# Nanobody design against a YdhG-like protein from Anaerorhabdus furcosa

The target is a YdhG-like domain-containing protein from Anaerorhabdus furcosa, possibly represented here by a single domain.

Target sequence: MHTVDHYLESLKGIRKNRLEEVVDYIRTKYPHVEESCSLSPKWNYPTFKTGDNYVALASVKNYISIHFGRYGATKIIGERNPKIQTKVGCVNIKDKDEWPIEDIQKAIDFTLR

Starting nanobody (VHH): QVQLQESGGGLVQAGGSLRLSCAASGRTSDIFEMGWFRQAPGKEREFVATISWSGGSTYYTDSVKGRFTISRDNAKNTVYLQMNSLKPDDTAVYYCAAFVMTENEDGEPDFEAYWGQGTQVTVSS

Predicted starting complex, target first:
């Protein structure tokens, strides 16, 4: 069975460092959210849920994708970071992009609080 | 791959009520949130209300809180917007939206928004 720790151990370099930072933030601030490595039956990615809302973290081919299961969360990031690709339910952050950890944390707070 | 069909718009006097409906068809199992947006002439489309697809949590823009209620009927894959105490400022084309988790060409999770055609709501004073 896939766990978040096993997922993080499979990563290397900047992808690992960036995702560990986010996982540590969520675990520290929201220790009661439901943690799994199952975004869906199809995708085994770290997922943190409270009620209907969730945050998921995916290291994919070209970027880290951070998924927010609450409308409006990605705007928190996109408003101050116009070079980061922002969609309705995710932000896609390339290795060369600056890592806006403070805005990521705000979007996580908006989603999980 | 999701089709949205809106209905229920019309002309109503200030203080009146309308109920909008939006029926979703196609790959509805991948929807994570649905909602209503509106666009008045010369203005940008703005958020009105959303409902989470799995648990039914609802969210509203401030100007409609207490007057509008979003709800859903899972058996019909339909979302509703009950609009009470309507004001002339509510006049707009109302659009249904579905926010869908999709798969890109590499088999990776991605997101898309699907929109209905819009239904006109006109509130006369």
């Amino acid at each position: 069975m896939h766990t978040v720790d096993h997922y993080l151990e499979s990563l290397k370099g900047i992808r690992k460092n960036r995702l560990e930072e986010v996982v540590d933030y969520i675990r520290t601030k929201y220790p009661h959210v439901e943690e799994s490595c199952s975004l869906s039956p199809k995708w085994n990615y770290p997922t943190f849920k409270t009620g209907d809302n969730y945050v998921a973290l995916a290291s994919v081919k070209n970027y880290i994708s951070i998924h927010f299961g609450r409308y409006g969360a990605t705007k928190i990031i996109g408003e101050r970071n116009p070079k980061i690709q922002t969609k309705v339910g995710c932000v896609n952050i390339k290795d060369k992009d600056e890592w806006p950890i403070e805005d990521i944390q705000k979007a996580i707070d908006f989603t999980l609080r | 791959q999701v089709q949205l069909q809106e209905s229920g718009g019309g002309l109503v006097q200030a203080g009146g009520s309308l109920r909008l409906s939006c029926a979703a068809s196609g790959r509805t199992s991948d929807i994570f949130e649905m909602g209503w947006f509106r666009q008045a002439p010369g203005k940008e489309r703005e958020f009105v209300a959303t409902i989470s697809w799995s648990g039914g949590s609802t969210y509203y823009t401030d100007s409609v809180k207490g007057r509008f209620t979003i709800s859903r009927d899972n058996a019909k894959n339909t979302v509703y917007l009950q609009m009470n105490s309507l004001k002339p400022d509510d006049t707009a084309v109302y659009y249904c939206a579905a926010f869908v988790m999709t798969e890109n060409e590499d088999g990776e999770p991605d997101f898309e928004a699907y929109w209905g055609q819009g239904t006109q709501v006109t509130v006369s004073s």

The site spans strands and loops: CDR3 lies across target L39, W43, H67 and K87 to C90, CDR2 meets target D52 and N53, and CDR1 and the framework gather around target Y71. Numbering is sequential along each chain, with no antibody scheme. All structures and binding outcomes here are computed, not measured. Mutations are always in the binder, and each variant is compared with the baseline, the best design up to that point.

## 1. M101L

Binder M101, in CDR3, rests against target L39 and W43. With leucine there, the design is predicted to bind better. L101 keeps both partners, so the contacts show no clear cause, though a branched, less flexible side chain may fill this greasy patch at a lower entropic cost. M101L enters the baseline.

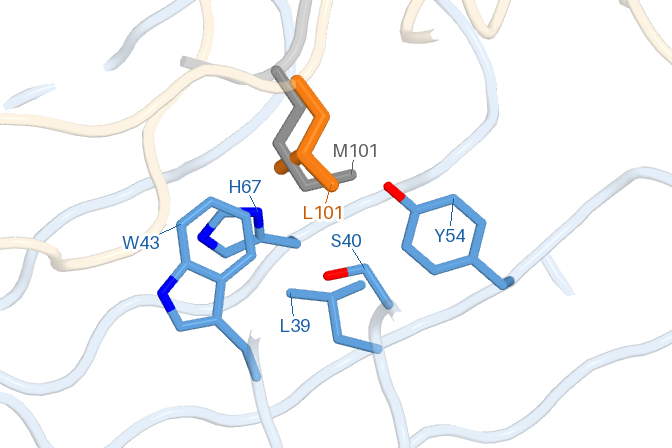
M101L near target L39, W43 and H67, with the old side chain in gray, the new one in orange and target residues in blue. These views use one predicted model apiece and draw its polar contacts as dashes; the discussion ignores those that don't recur across predictions.

## 2. F32E and N104D

F32 in CDR1 packs against target G69, while N104 in CDR3 only grazes target Y63. Predicted affinity falls sharply, and neither mutation is kept. E32 finds no stable partner, and D104 stays marginal. Binder E33 and T50 lose their packing on target Y71, and binder E108 trades its hydrogen bond to the target K61 backbone for one to Y45. Extra charge on an already acidic binder may disturb the fit, but the two mutations cannot be separated.

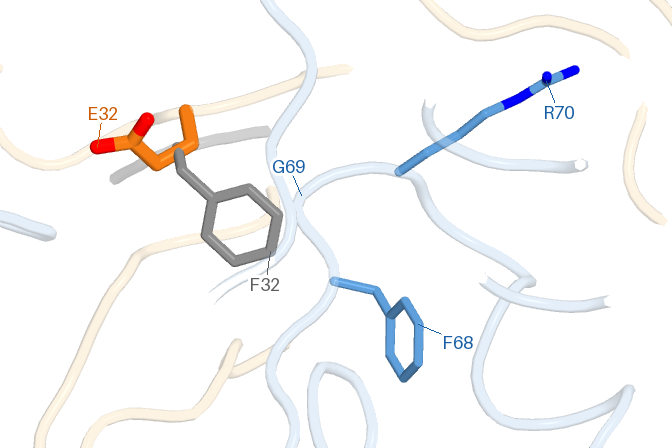
F32E beside target F68, G69 and R70.

## 3. E108G

E108 in CDR3 lies against target V60 and hydrogen-bonds to the K61 backbone. Glycine is computed to be strongly unfavorable and is dropped. The variant has no reliable bound structure. Removing the side chain probably costs an anchor and also loosens the loop.

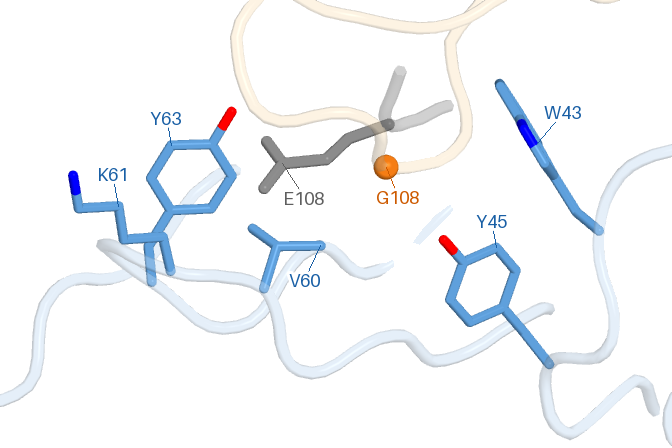
E108G with target Y45, V60 and K61.

## 4. N104D and E108G

This variant alters both the faint CDR3 contact with target Y63 and the grip on V60 and K61. It is predicted to bind far more weakly, so the baseline stands. Again no placement is trustworthy. E108G alone already does this, so the result says only that N104D does not rescue it.

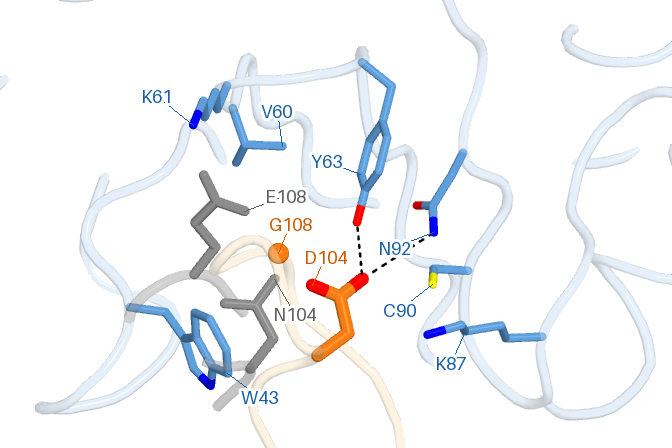
E108G and N104D, shown with target V60, K61 and Y63.

## 5. S57L and F111L

S57 in CDR2 hydrogen-bonds to target D52 through both backbone and side chain, and F111 in CDR3 covers target H67, G89 and C90. The two leucines are predicted to diminish binding greatly and are discarded. The pose is uncertain. Leucine cannot replace a hydroxyl's bond to aspartate, which is one possible cause, but either mutation could be responsible.

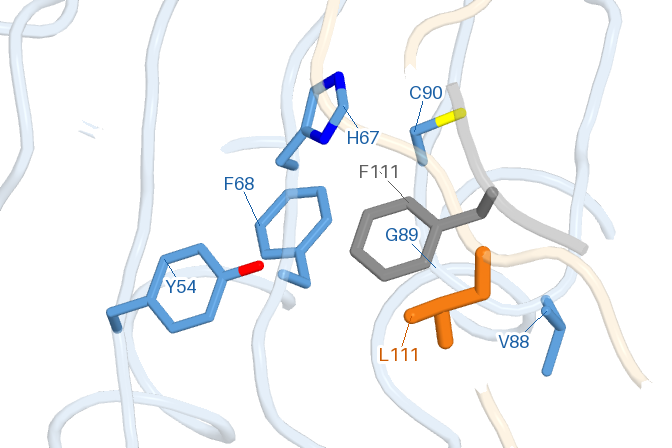
F111L, laid onto the earlier design's pose, near target H67, G89 and C90.

## 6. F99L and P109Q

Within CDR3, F99 touches target Y71 and V88, and P109 nestles among target L39, W43, Y45 and H67. Predicted affinity falls steeply, leaving the baseline unchanged. No dependable complex emerges. Both mutations remove a ring from a largely nonpolar contact, so lost shape complementarity is plausible at either position.

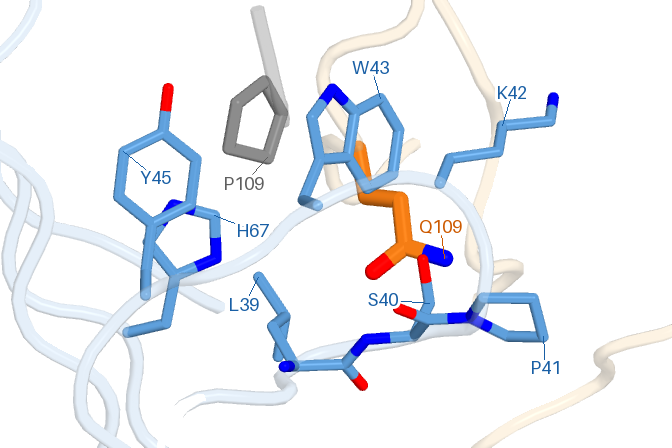
P109Q, superposed on the earlier design's pose, among target L39, W43, Y45 and H67.

## 7. E108Q

Glutamine preserves the size of the CDR3 glutamate that meets target V60 and the K61 backbone, but removes its charge. The variant is predicted to bind much worse and is set aside. Q108 still touches V60 but hydrogen-bonds to target Y45 instead of K61, and binder S57 loses a bond to target D52. Together with E108G, this suggests that the carboxylate itself matters, probably as a strong acceptor for a backbone NH.

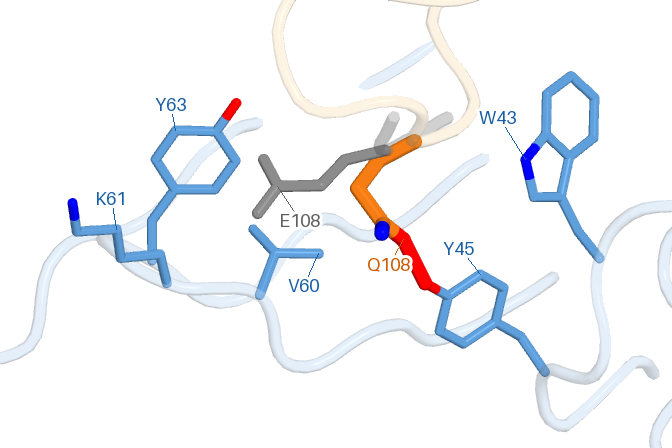
E108Q near target Y45, V60 and K61.

## 8. S54E and E103Y

In the baseline, CDR2 S54 hydrogen-bonds to target D52, while CDR3 E103 forms a salt bridge with target K42 and leans on W43. The pair is computed to be highly unfavorable and is not adopted. Its binding mode is unresolved. An acid beside D52 could be repelled, and tyrosine cannot form the salt bridge, but their shares are unknown.

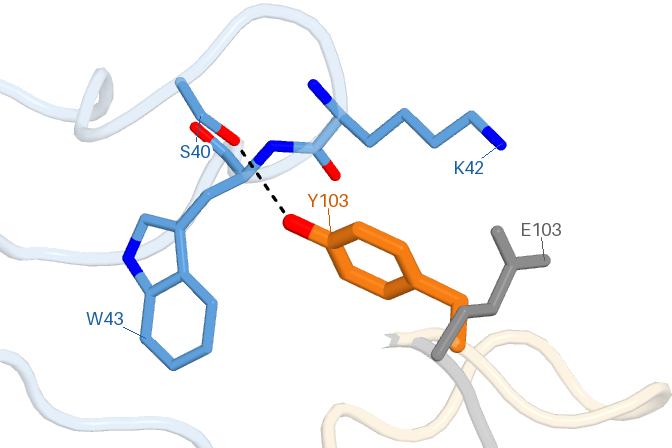
E103Y beside target S40, K42 and W43.

## 9. Y59H and E112Y

Y59 in CDR2 hydrogen-bonds to target N53 and packs against R70, whereas E112 in CDR3 just brushes target V88. This design is predicted to bind much more weakly, and both mutations are left behind. Without a credible pose the cause stays open: histidine may pack poorly on arginine, or the added tyrosine may crowd CDR3.

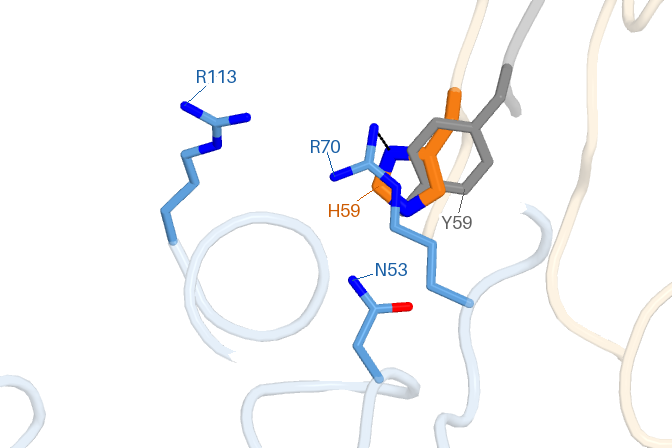
Y59H with target N53, R70 and R113.

## 10. N104F and A113Q

These CDR3 residues sit at the fringe, N104 just reaching target Y63 and A113 just reaching target V88. Enlarging both is predicted to diminish binding severely, so the baseline holds. No convincing complex forms, and the slight original contacts do not explain why. A change in loop shape is one possibility.

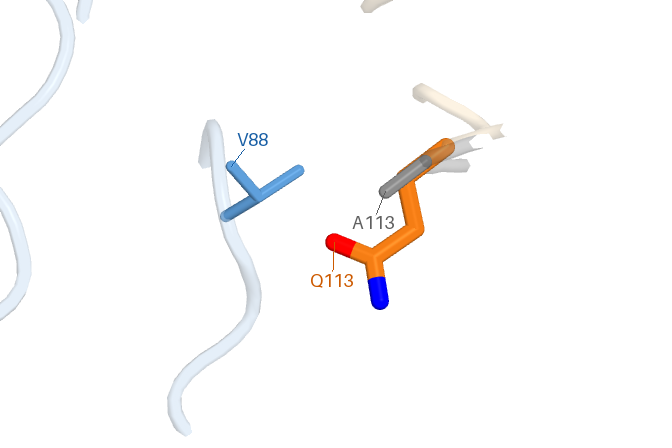
A113Q, overlaid on the earlier design's pose, next to target V88.

## 11. D110S

D110 in CDR3 packs against target K87 and forms a salt bridge with it. With serine, predicted affinity falls a long way, and aspartate is retained. S110 still hydrogen-bonds to K87, and binder E112 takes over the salt bridge, but packing is lost between binder F111 and target H67 and between binder E33 and target Y71. The charge seems to be needed at this particular position, perhaps to hold the loop in register.

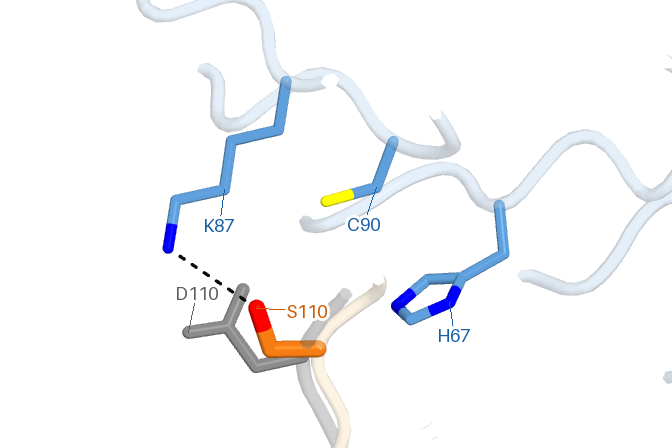
D110S near target H67, K87 and C90.

## 12. S52T and Y59I

Both positions are in CDR2: S52 hydrogen-bonds to target D52, and Y59 engages target N53 and R70. Predicted affinity is essentially unchanged, and the baseline is not replaced. T52 keeps a hydroxyl and its bond to D52. I59 still packs on R70, though the N53 bond disappears, as does a bond from binder S57 to D52. The N53 bond therefore looks dispensable, at least alongside T52.

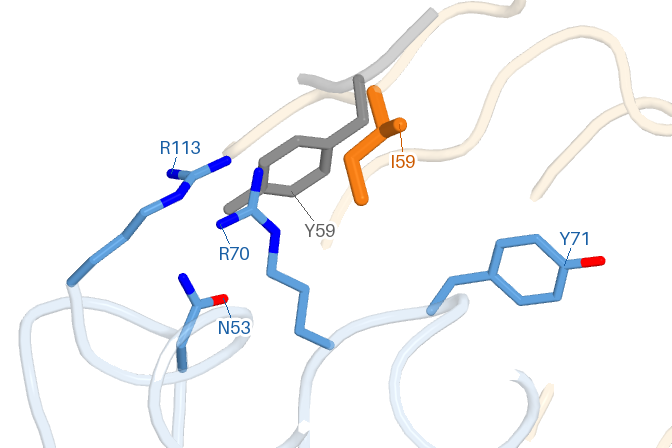
Y59I with target N53, R70 and Y71.

## 13. P109K

Lysine replaces the CDR3 proline cradled by target L39, W43, Y45 and H67. The mutation is computed to be very unfavorable and is not carried forward. The nanobody has no well-defined placement. A long, charged chain probably suits this aromatic hollow poorly, and the loop also loses proline's rigidity. The same reasoning fits the variant containing P109Q.

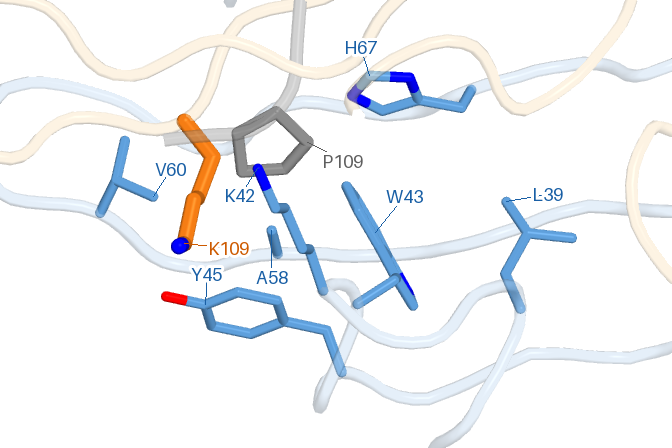
P109K among target L39, W43, Y45 and H67.

## 14. E33L

E33 in CDR1 packs against target Y71 and hydrogen-bonds to its backbone. The leucine variant is predicted to bind worse, so glutamate stays. L33 only skims target G69 and Y71, and binder L101 loses contact with target L39. Leucine offers no acceptor for the exposed backbone, which likely weakens the hold on this loop.

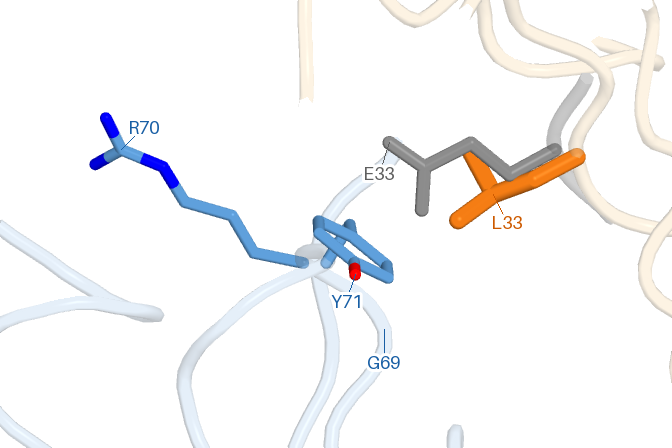
E33L beside target G69, R70 and Y71.

## 15. F32E and F111S

F32 in CDR1 sits on target G69, and F111 in CDR3 on target H67, G89 and C90. Replacing both is predicted to boost binding greatly, and the pair joins M101L in the baseline. E32 now packs against target Y54 and hydrogen-bonds to it. S111 gives up H67, keeps G89 and C90, and adds a hydrogen bond to the G89 backbone. Binder E33 gains packing on target R70, and binder A113 on target V88.

Removing the bulky rings may let the nanobody settle closer. E32 has no stable partner in variant 2, so its fit appears to depend on context, and neither mutation can be credited alone.

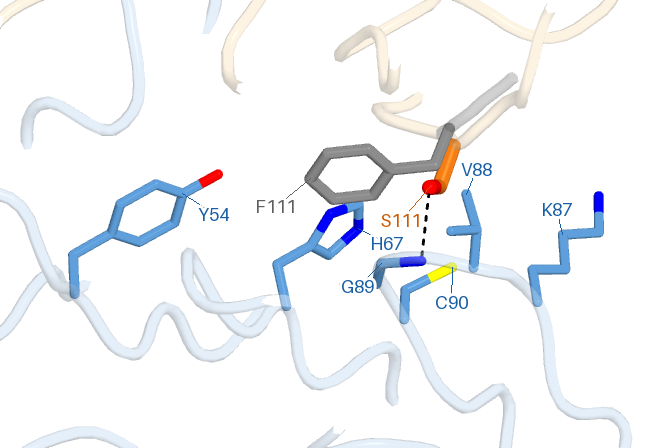
F111S near target H67, V88, G89 and C90.

## 16. T50A and S57Y

In CDR2, binder T50 packs on target Y71, and S57 hydrogen-bonds to target D52. Predicted affinity falls, and the baseline keeps both residues. A50 has no lasting contact. Y57 spreads over target G51, D52 and N53 and bonds to the backbone of the target's own T50, but the serine's bonds to D52 are gone. The broader contact apparently fails to offset the losses at D52, Y71 or both.

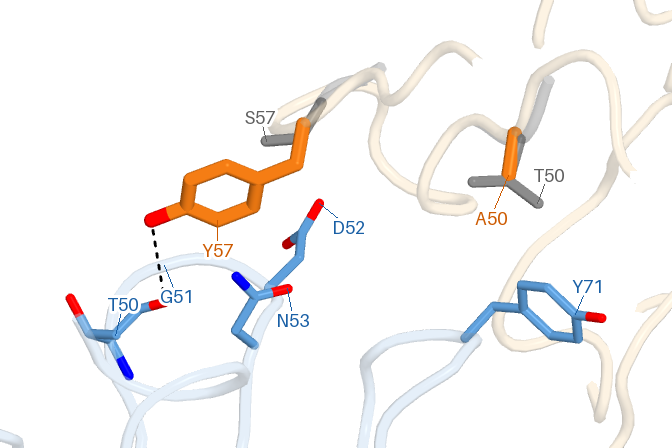
Binder mutations S57Y and T50A with target T50, G51, D52, N53 and Y71.

## 17. S54D and L101F

In this baseline, CDR2 S54 has no persistent partner, and CDR3 L101 packs against target L39 and W43. The variant is predicted to bind far worse and is not kept. D54 lies at the edge of target D52, where like charges may repel. F101 keeps both partners and reaches target H67, while binder S111 loses target C90, hinting that the ring displaces the loop. Either effect could account for the result.

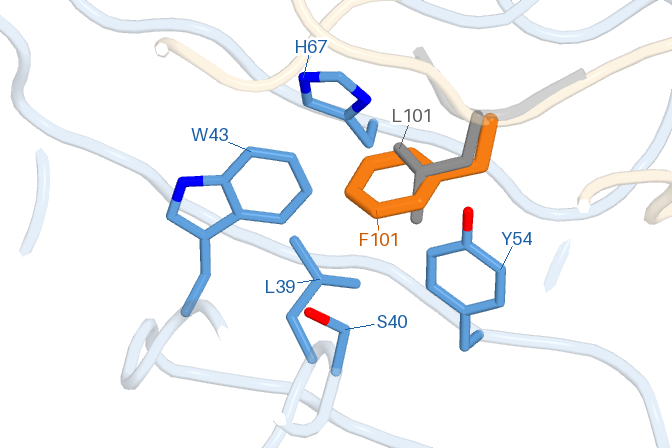
L101F near target L39, W43 and H67.

## The best design and what the predictions favor

The best design is variant 15, carrying F32E, M101L and F111S. It is predicted to bind far more tightly than the starting nanobody, with a confidently modelled interface.

Final sequence: QVQLQESGGGLVQAGGSLRLSCAASGRTSDIEEMGWFRQAPGKEREFVATISWSGGSTYYTDSVKGRFTISRDNAKNTVYLQMNSLKPDDTAVYYCAAFVLTENEDGEPDSEAYWGQGTQVTVSS

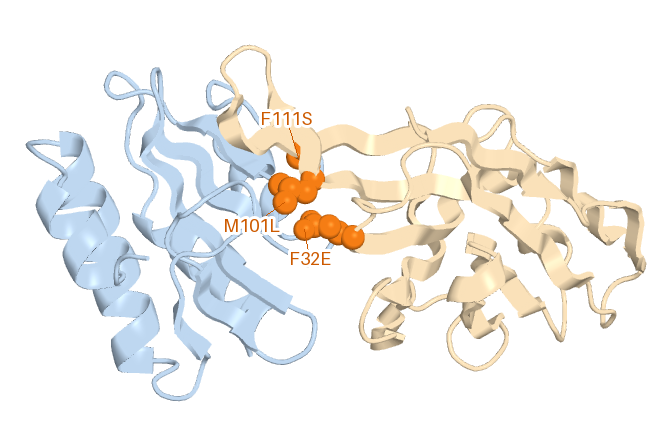
The final complex, with the target in pale blue, the binder in pale orange and the side chains that differ from the start as orange spheres.

The predictions favor compact nonpolar side chains against target L39 and W43, namely leucine at binder 101 and proline at 109. They also favor precisely placed acids: binder E108 at the target K61 backbone, D110 at K87 and E33 at the Y71 backbone. Single mutations support each of these choices.

Other preferences rest on paired mutations. Binder E32 and S111 are favored together, hydrogen-bonding to target Y54 and the G89 backbone. Target D52 appears to suit small hydroxyl residues at binder 52 and 57, target K42 an acid at 103, and target Y71 the packing of binder T50 and F99, alongside the untested framework residues F37 and F47. Isoleucine is tolerated at binder 59 when paired with T52.

The predictions argue against removing the anchoring acids or putting a long polar chain at 109, and less firmly against an acid at 54 facing target D52 or added bulk at the CDR3 fringe. Binder R27 remains close to the like-charged target K42, a possible repulsion that no variant tests.